Student: How does an antibody grip a surface where exposed aromatic and aliphatic side chains lie among carboxylates? That is the problem at this site on the bacterial ribosomal silencing factor RsfS.

The target sequence is: MQPDNLQQFIIQKIEDIKGKDIVTLDVRGKSSITDYMIICTGTSNRHVSSIADNIIEEAKKAGLLVLGSEGQADADWIVVDLDNVIVHVMQEESRQLYELEKLWG

The starting antibody Fv is: VH: EVQLVQSGAEVKKPGESLKISCKGSGYLFMYYRMGWVRQMPGKGLEWMGDIDVLKSKATYSEKFKVQVTISADKSISTAYLQWSSLKASDTAMYYCARGSILSPQKSKYRLEYWGQGTLVTVSS VL: DIVMTQTPLSLSVTPGQPASISCRSSQSLLDSDGINYLHWYLQKPGQSPQLLIYKASNRFSGVPDRFSGSGSGTDFTLKISRVEAEDVGVYYCSQSFQYPLTFGQGTKVEIK

Backbone model:
């Protein structure tokens, strides 16, 4: 899947579960581990988990490579590694504290 | 799979400096704290401090705050524990251990994966 | 600092029998989120520590179900339903309710 199509696919899966404040960052030339980052907000641990689970499940159904995910145990912040895209699903407090948009933007 | 590989054993004299390393692999290094734990010969575990790799911010136990520096180089996925002047009482096994993923509640993590340890012997 | 006190400090167990280790903290480890920030580690002879139980009662990945944790507030228990030879080592409780993180003094478990 081409990068733009991959990003749009992921954004749709976040929206399907009512994920909020979706931001895409181009990190080519800034990060050696991925090309793009998508950041979104969940309103609770359960919501963060639901968003991440939907992304992983739908990516697998679409034949996309899912390299891994971590953070499910606590679900304040779940990271999903889709190789060319890394998705950060965060509660508001985590998102404000770590300011990934400022770090990578 | 998550792995933490520490630098080899060290034999030093009092007053010498030392920097030991802990290289992480199999995970996104910068999104976790790296903790350091001391175990003196025949004794239990002591938390020395940690580093929030993403913010490059170290937190120390008061006991160790003046004695060591904790740092990380995210470009090579490596955390460090450093002394400027070793004492005989620094003879111990030193473990690095990776925390759970970063959260706003800074102390509220567990040490999920541990390195093999670095034995530091300080004797005249 | 939060003091963690383990009892007993040493335990000899006949293979296949249960074992129980107590951990008491000098203040409550139960946070306003309803979570107890109490964890259990095992250090087998000659090895690094390994996480067994987190947040009082959750088994970490790969940990056999014969290990269970319970308790809340200031009193916590680790139970091994049937001790096996591979369970020999020193067990530590630890709190992460607040900095500095602290460990209990350890409970050595041996096979008799």
């Amino acid at each position: 899947m081409q990068p733009d199509n991959l990003q749009q696919f992921i954004i749709q899966k976040i929206e399907d579960i009512k994920g909020k404040d979706i931001v895409t960052l181009d990190v080519r030339g800034k990060s050696s581990i991925t090309d793009y980052m998508i950041i979104c907000t969940g309103t609770s641990n359960r919501h963060v988990s639901s968003i991440a689970d939907n992304i992983i499940e739908e990516a697998k159904k679409a034949g996309l490579l899912v390299l891994g995910s971590e953070g499910q145990a606590d679900a304040d912040w779940i990271v999903v590694d889709l190789d060319n895209v890394i998705v950060h699903v965060m509660q508001e407090e985590s998102r404000q504290l770590y300011e990934l948009e400022k770090l990578w933007g | 799979e998550v792995q933490l590989v520490q630098s080899g054993a060290e034999v030093k004299k009092p007053g010498e400096s030392l920097k030991i390393s802990c290289k992480g692999s199999g995970y996104l290094f910068m999104y976790y704290r790296m903790g350091w734990v001391r175990q003196m010969p025949g004794k239990g575990l002591e938390w020395m401090g940690d580093i929030d790799v993403l913010k490059s911010k170290a937190t120390y136990s008061e006991k160790f705050k003046v004695q060591v520096t904790i740092s990380a180089d995210k470009s090579i996925s490596t955390a460090y524990l450093q002394w400027s002047s070793l004492k005989a009482s620094d003879t111990a096994m030193y473990y690095c251990a990776r925390g759970s993923i970063l959260s706003p509640q800074k102390s509220k993590y567990r040490l999920e994966y541990w390195g093999q340890g670095t034995l530091v012997t300080v004797s005249s | 600092d939060i003091v963690m006190t383990q009892t007993p400090l040493s335990l000899s167990v006949t293979p296949g029998q249960p074992a129980s280790i107590s951990c008491r903290s000098s203040q409550s480890l139960l946070d306003s989120d309803g979570i107890n920030y109490l964890h259990w580690y095992l250090q087998k002879p000659g090895q690094s520590p390994q996480l067994l139980i987190y947040k009082a009662s959750n088994r970490f990945s790969g940990v056999p179900d014969r290990f269970s944790g319970s308790g809340s507030g200031t009193d916590f228990t680790l139970k091994i339903s049937r001790v096996e030879a591979e369970d020999v080592g020193v067990y530590y409780c630890s709190q992460s309710f607040q900095y500095p993180l602290t460990f209990g003094q350890g409970t050595k478990v041996e096979i008799k």

Tutor: It has to cover the greasy groups while leaving the acids either solvated or paired. All the structures and binding outcomes here come from computation, not measurement. H: and L: mark the antibody's heavy and light chains, unprefixed residues belong to the target, and numbering runs sequentially along each chain.

Student: The first mutant is H:Y32S/L:F97Y. In CDR-H1, H:Tyr32 lies against Glu70 and hydrogen-bonds to it, while L:Phe97 in CDR-L3 has no stable target contact. Is binding preserved?

Tutor: Preserved and improved, by prediction, so both mutations enter the running best. Neither new residue keeps hold of the target, but H:Leu28 gains contact with Val79 and Asp81, and H:Ile101 with Glu70. Removing the tyrosine may let these neighbours settle, though the two mutations' effects cannot be separated.

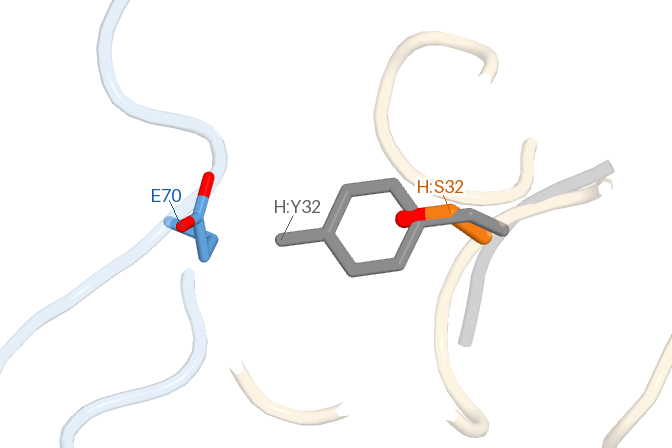
H:Y32S beside Glu70, with the old side chain gray, the new one orange and the target blue. These views use one predicted model apiece and draw its polar contacts as dashes; only those that persist from model to model count as bonds in the text.

Student: H:Ile101 in CDR-H3 rests against Glu70, Gly71, Trp77 and Val79. After H:I101F, does the antibody bind more or less avidly?

Tutor: Less avidly, the predictions suggest. Phenylalanine meets the same four residues, but H:Leu28 leaves Asp81 and Ile86. The larger ring may fit only by shifting the neighbouring loop.

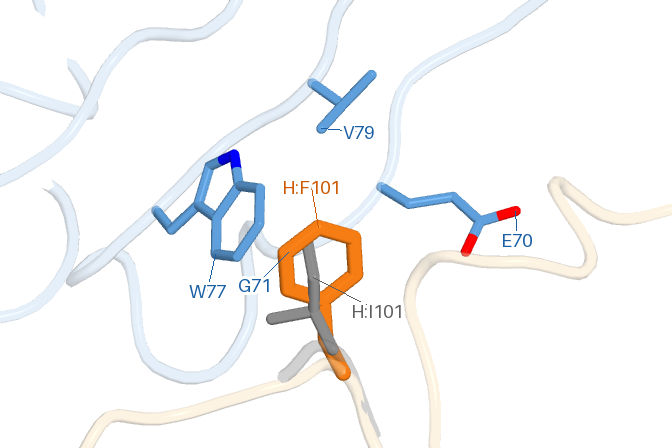
H:I101F with Glu70, Gly71, Trp77 and Val79.

Student: H:I101W replaces that same isoleucine, with its four partners. What is the consequence for binding?

Tutor: Decline, and the predicted drop is large. No reliable bound arrangement emerges, so there are no new contacts to read. Together with phenylalanine, this suggests too little room for an aromatic ring.

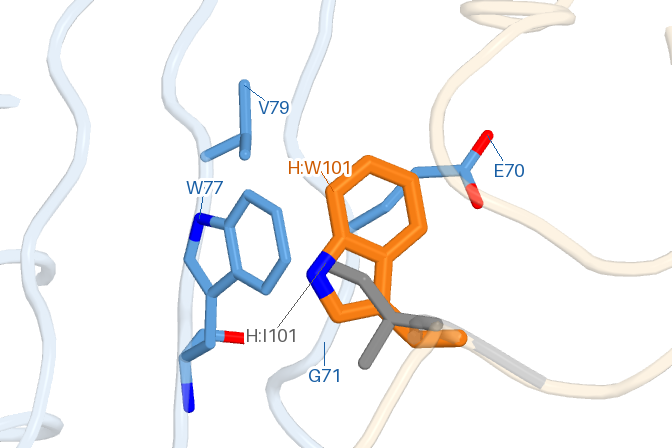
H:I101W with Glu70, Gly71, Trp77 and Val79.

Student: H:Pro104 in CDR-H3 lies on a target helix, at Glu93, Ser94 and Leu97. Is binding preserved in H:P104K?

Tutor: No, predicted binding is reduced. Lysine touches only Glu93 and forms no salt bridge with it. A long, flexible side chain probably sits poorly here, and nothing replaces the contact with Ser94.

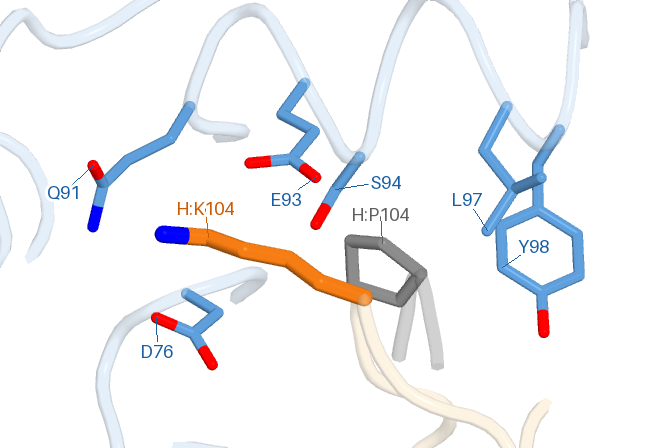
H:P104K with Glu93, Ser94, Leu97 and nearby target residues.

Student: H:Leu28 in CDR-H1 contacts Val79, Asp81 and Ile86, and L:Lys55 in CDR-L2 forms a salt bridge with Asp74. After H:L28Y/L:K55N, is binding more or less avid?

Tutor: Less avid, as modelled. Tyrosine keeps Val79 but turns toward Ser69 and Glu70, hydrogen-bonding to the Ser69 backbone, while asparagine only grazes Asp74. The altered packing, the missing charge pair or both could be responsible.

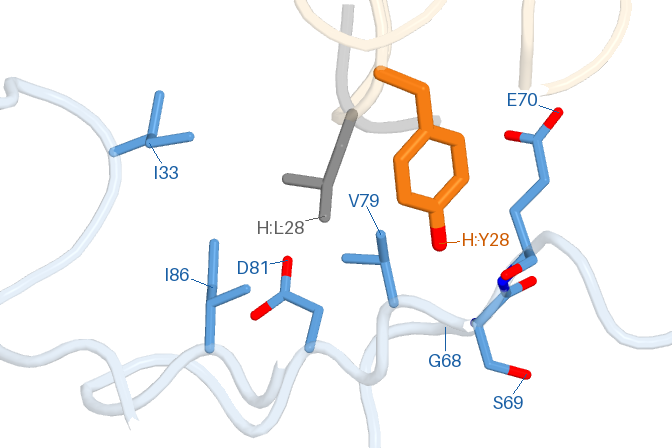
H:L28Y with Ser69, Glu70, Val79, Asp81, Ile86 and their neighbours.

Student: H:L28T alone changes that leucine on Val79, Asp81 and Ile86. What verdict describes the effect?

Tutor: Decline is the prediction. Threonine only brushes Glu70, Val79 and Ile86, and H:Ile101 loses Glu70. The shorter, more polar side chain seems unable to cover this patch on the target's strands.

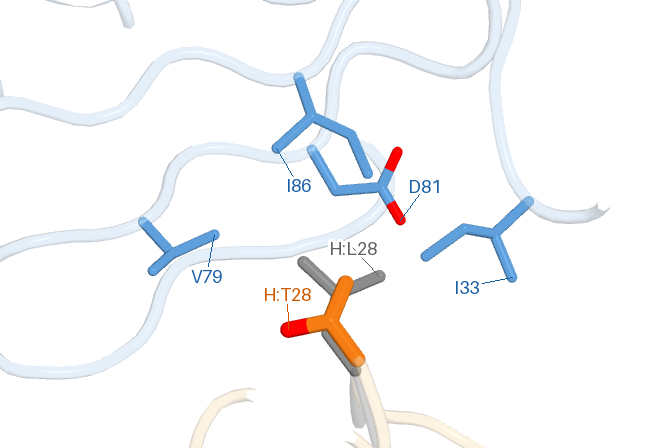
H:L28T with Ile33, Val79, Asp81 and Ile86.

Student: H:Leu54 in CDR-H2 sits against Tyr98 and Leu103. Does H:L54E preserve binding?

Tutor: No, it is computed to weaken. Glutamate keeps both contacts and hydrogen-bonds to Tyr98 and Trp104, but H:Arg98 loses its salt bridge to Glu70 and H:Tyr31 comes off Trp77. The new bonds probably cannot repay those losses and the cost of stripping water from a carboxylate in a hydrophobic patch.

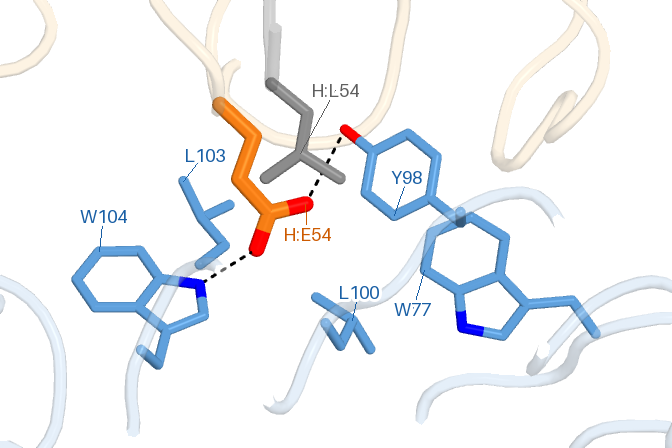
H:L54E with Trp77, Tyr98, Leu100, Leu103 and Trp104.

Student: H:Leu102 in CDR-H3 touches both Trp77 and Tyr98. After H:L102M, does the antibody bind more or less avidly?

Tutor: Less avidly, by prediction. Methionine retains only Trp77, and the adjacent H:Ile101 loses Trp77 and Val79. Leucine's branched shape may span the two rings and steady the loop better than a flexible, unbranched chain.

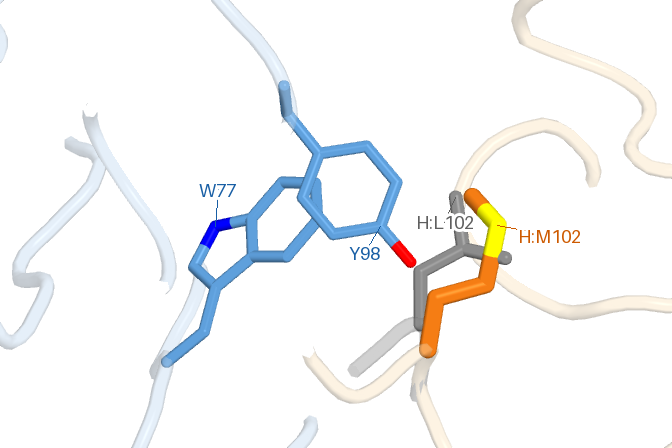
H:L102M with Trp77 and Tyr98.

Student: H:Arg110 in CDR-H3 forms a salt bridge with Asp74. Describe the binding consequence of H:R110N.

Tutor: Decline, predicted to be steep. The antibody cannot be placed on the target with confidence, so the reason is an inference: asparagine has neither the charge nor the reach to replace arginine beside that acid.

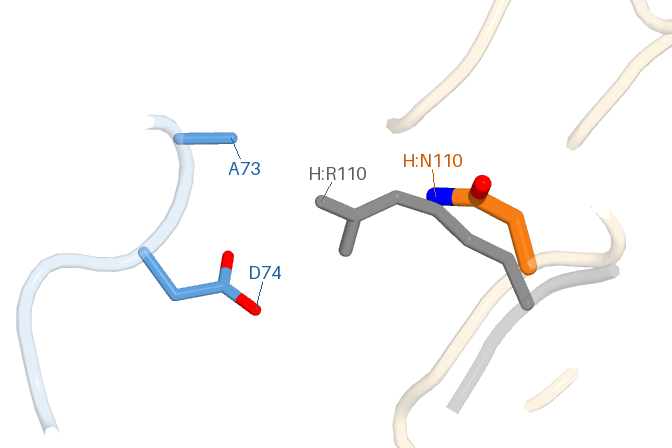
H:R110N with Ala73 and Asp74.

Student: H:Ser100 in the same loop only skims Asp74. Is binding preserved in H:S100G?

Tutor: Yes, essentially preserved in the predictions, and the running best keeps its serine. Glycine makes no lasting contact. Elsewhere, gains and losses appear to balance, as when H:Ser103 trades a backbone hydrogen bond to Tyr98 for a bond to Asp76. The H:Ser100 side chain probably contributes little.

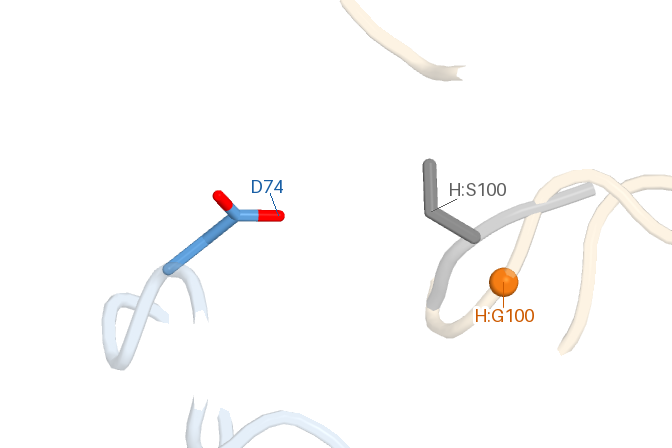
H:S100G with Asp74.

Student: H:L28I swaps the leucine on Val79, Asp81 and Ile86 for its isomer. Is binding more or less avid?

Tutor: Less avid, as computed. Isoleucine holds only Ile86, although H:Tyr31 gains a hydrogen bond to His88. Hydrophobicity alone is apparently insufficient here, and branching next to the backbone may keep the side chain from spreading over the patch.

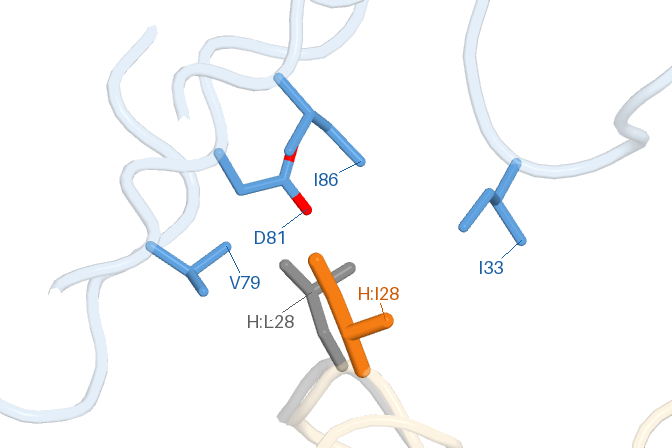
H:L28I with Ile33, Val79, Asp81 and Ile86.

Student: H:Ser103 in CDR-H3 hydrogen-bonds through its backbone to Tyr98. What is the verdict on H:S103M?

Tutor: Decline, by a wide predicted margin. Methionine keeps the backbone bond and reaches Asp74. H:Leu102 picks up new partners, but H:Ile101 loses Gly71 and Trp77, and H:Leu28 loses Ile86. The added bulk seems to push the loop into a less favorable position.

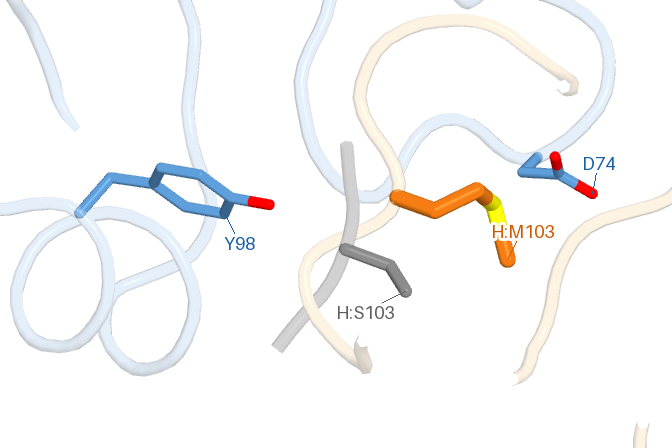
H:S103M with Asp74 and Tyr98.

Student: H:P104A replaces the proline that meets Glu93, Ser94 and Leu97. Is binding preserved?

Tutor: Preserved and improved, according to the predictions, so this mutation joins the running best. Alanine touches Glu93, and its backbone hydrogen-bonds to Ser94, while H:Ser103 gives up its bond to Tyr98. Unlike proline, alanine has a backbone NH, and unlike lysine it is small, which may allow a close approach to the helix.

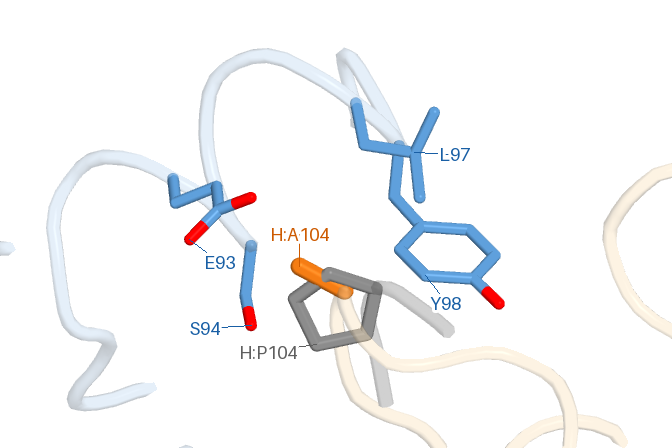
H:P104A with Glu93, Ser94, Leu97 and Tyr98.

Student: H:Tyr31 in CDR-H1 lies against Trp77 and His88, and H:Ser103 now lightly touches Asp76, Ser94, Leu97 and Tyr98. After H:Y31V/H:S103Y, is binding more or less avid?

Tutor: Far less avid, as modelled. Valine keeps Trp77 but misses His88. The new tyrosine lies against Asp74 and hydrogen-bonds to it, with a backbone bond to Tyr98, while H:Ala104 loses its bond to Serine94's position on the helix. Crowding at H:103 would echo the methionine result, but removing the ring at H:31 may also matter.

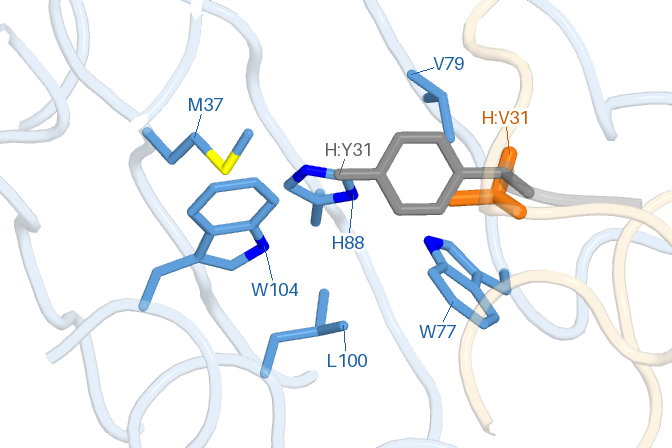
H:Y31V with Trp77, His88 and surrounding target residues.

Student: H:Ser32 has no stable contact with the target. What does H:S32H do to binding?

Tutor: Improvement is predicted, and the histidine is carried into the running best. It rests against Glu70 with no other contacts changing. Its compact polar ring may fill the space beside that acid with less crowding than the original tyrosine.

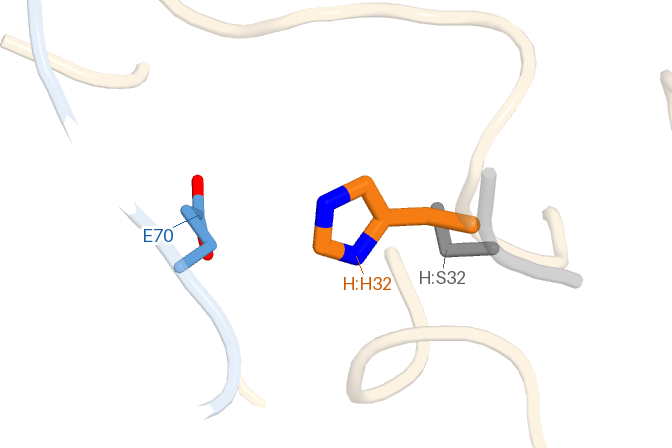
H:S32H with Glu70.

Student: H:Leu102 spans Trp77 and Tyr98, while H:Ala104 touches Glu93 and bonds through its backbone to Ser94. Is binding preserved in H:L102V/H:A104W?

Tutor: No, predicted binding is greatly reduced. Valine still meets both rings, and tryptophan keeps Glu93 but lacks the Ser94 bond. Bulk against the helix or looser packing by valine could contribute, but the modest contact changes do not fully explain so large a drop.

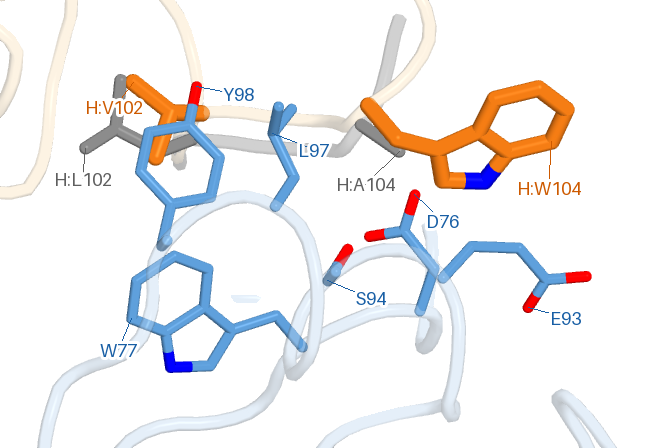
H:L102V/H:A104W with Asp76, Trp77, Glu93, Ser94, Leu97 and Tyr98.

Student: Which design is best overall?

Tutor: The one that differs from the start by H:Y32H/H:P104A/L:F97Y. It is predicted to bind far better than the starting antibody, with a confidently modelled interface. The light-chain mutation never appears alone, so its contribution is unknown.

Its sequence is: VH: EVQLVQSGAEVKKPGESLKISCKGSGYLFMYHRMGWVRQMPGKGLEWMGDIDVLKSKATYSEKFKVQVTISADKSISTAYLQWSSLKASDTAMYYCARGSILSAQKSKYRLEYWGQGTLVTVSS VL: DIVMTQTPLSLSVTPGQPASISCRSSQSLLDSDGINYLHWYLQKPGQSPQLLIYKASNRFSGVPDRFSGSGSGTDFTLKISRVEAEDVGVYYCSQSYQYPLTFGQGTKVEIK

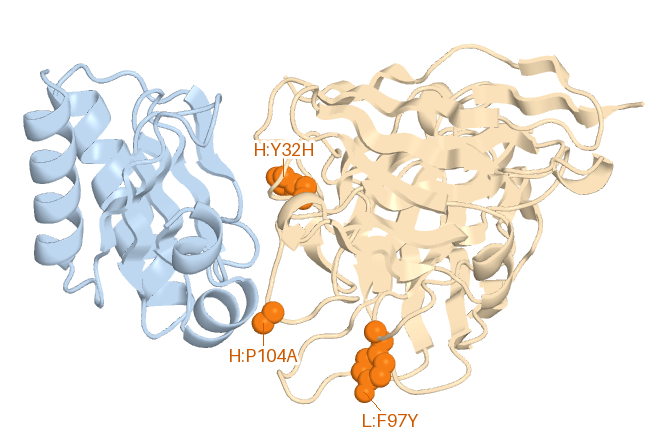
The whole final complex, with the target pale blue, the antibody pale orange and side chains that differ from the start as orange spheres.

Student: What does this target want from a binder?

Tutor: The predictions favor closely fitted aliphatic side chains over its hydrophobic surface: leucine at H:28 by Ile86, leucine at H:54 on Tyr98 and Leu103, isoleucine at H:101 by Val79, and leucine at H:102 across Trp77 and Tyr98. H:Tyr31 on Trp77 and His88 and H:Met30 on Trp104 extend that cover, though neither is tested alone.

Positive charges meet the acids, with H:Arg110 and L:Lys55 at Asp74 and H:Arg98 at Glu70; the evidence is strongest for H:Arg110. Histidine at H:32 is favored beside Glu70, as are small residues at H:103 and H:104, where CDR-H3 approaches the helix.

The predictions argue against aromatic rings at H:101, bulk at H:103 or H:104, an acid at H:54 and loss of the charge at H:110. Even conservative replacements of the leucines at H:28 and H:102 lower expected binding, so shape appears to matter as well as chemical class.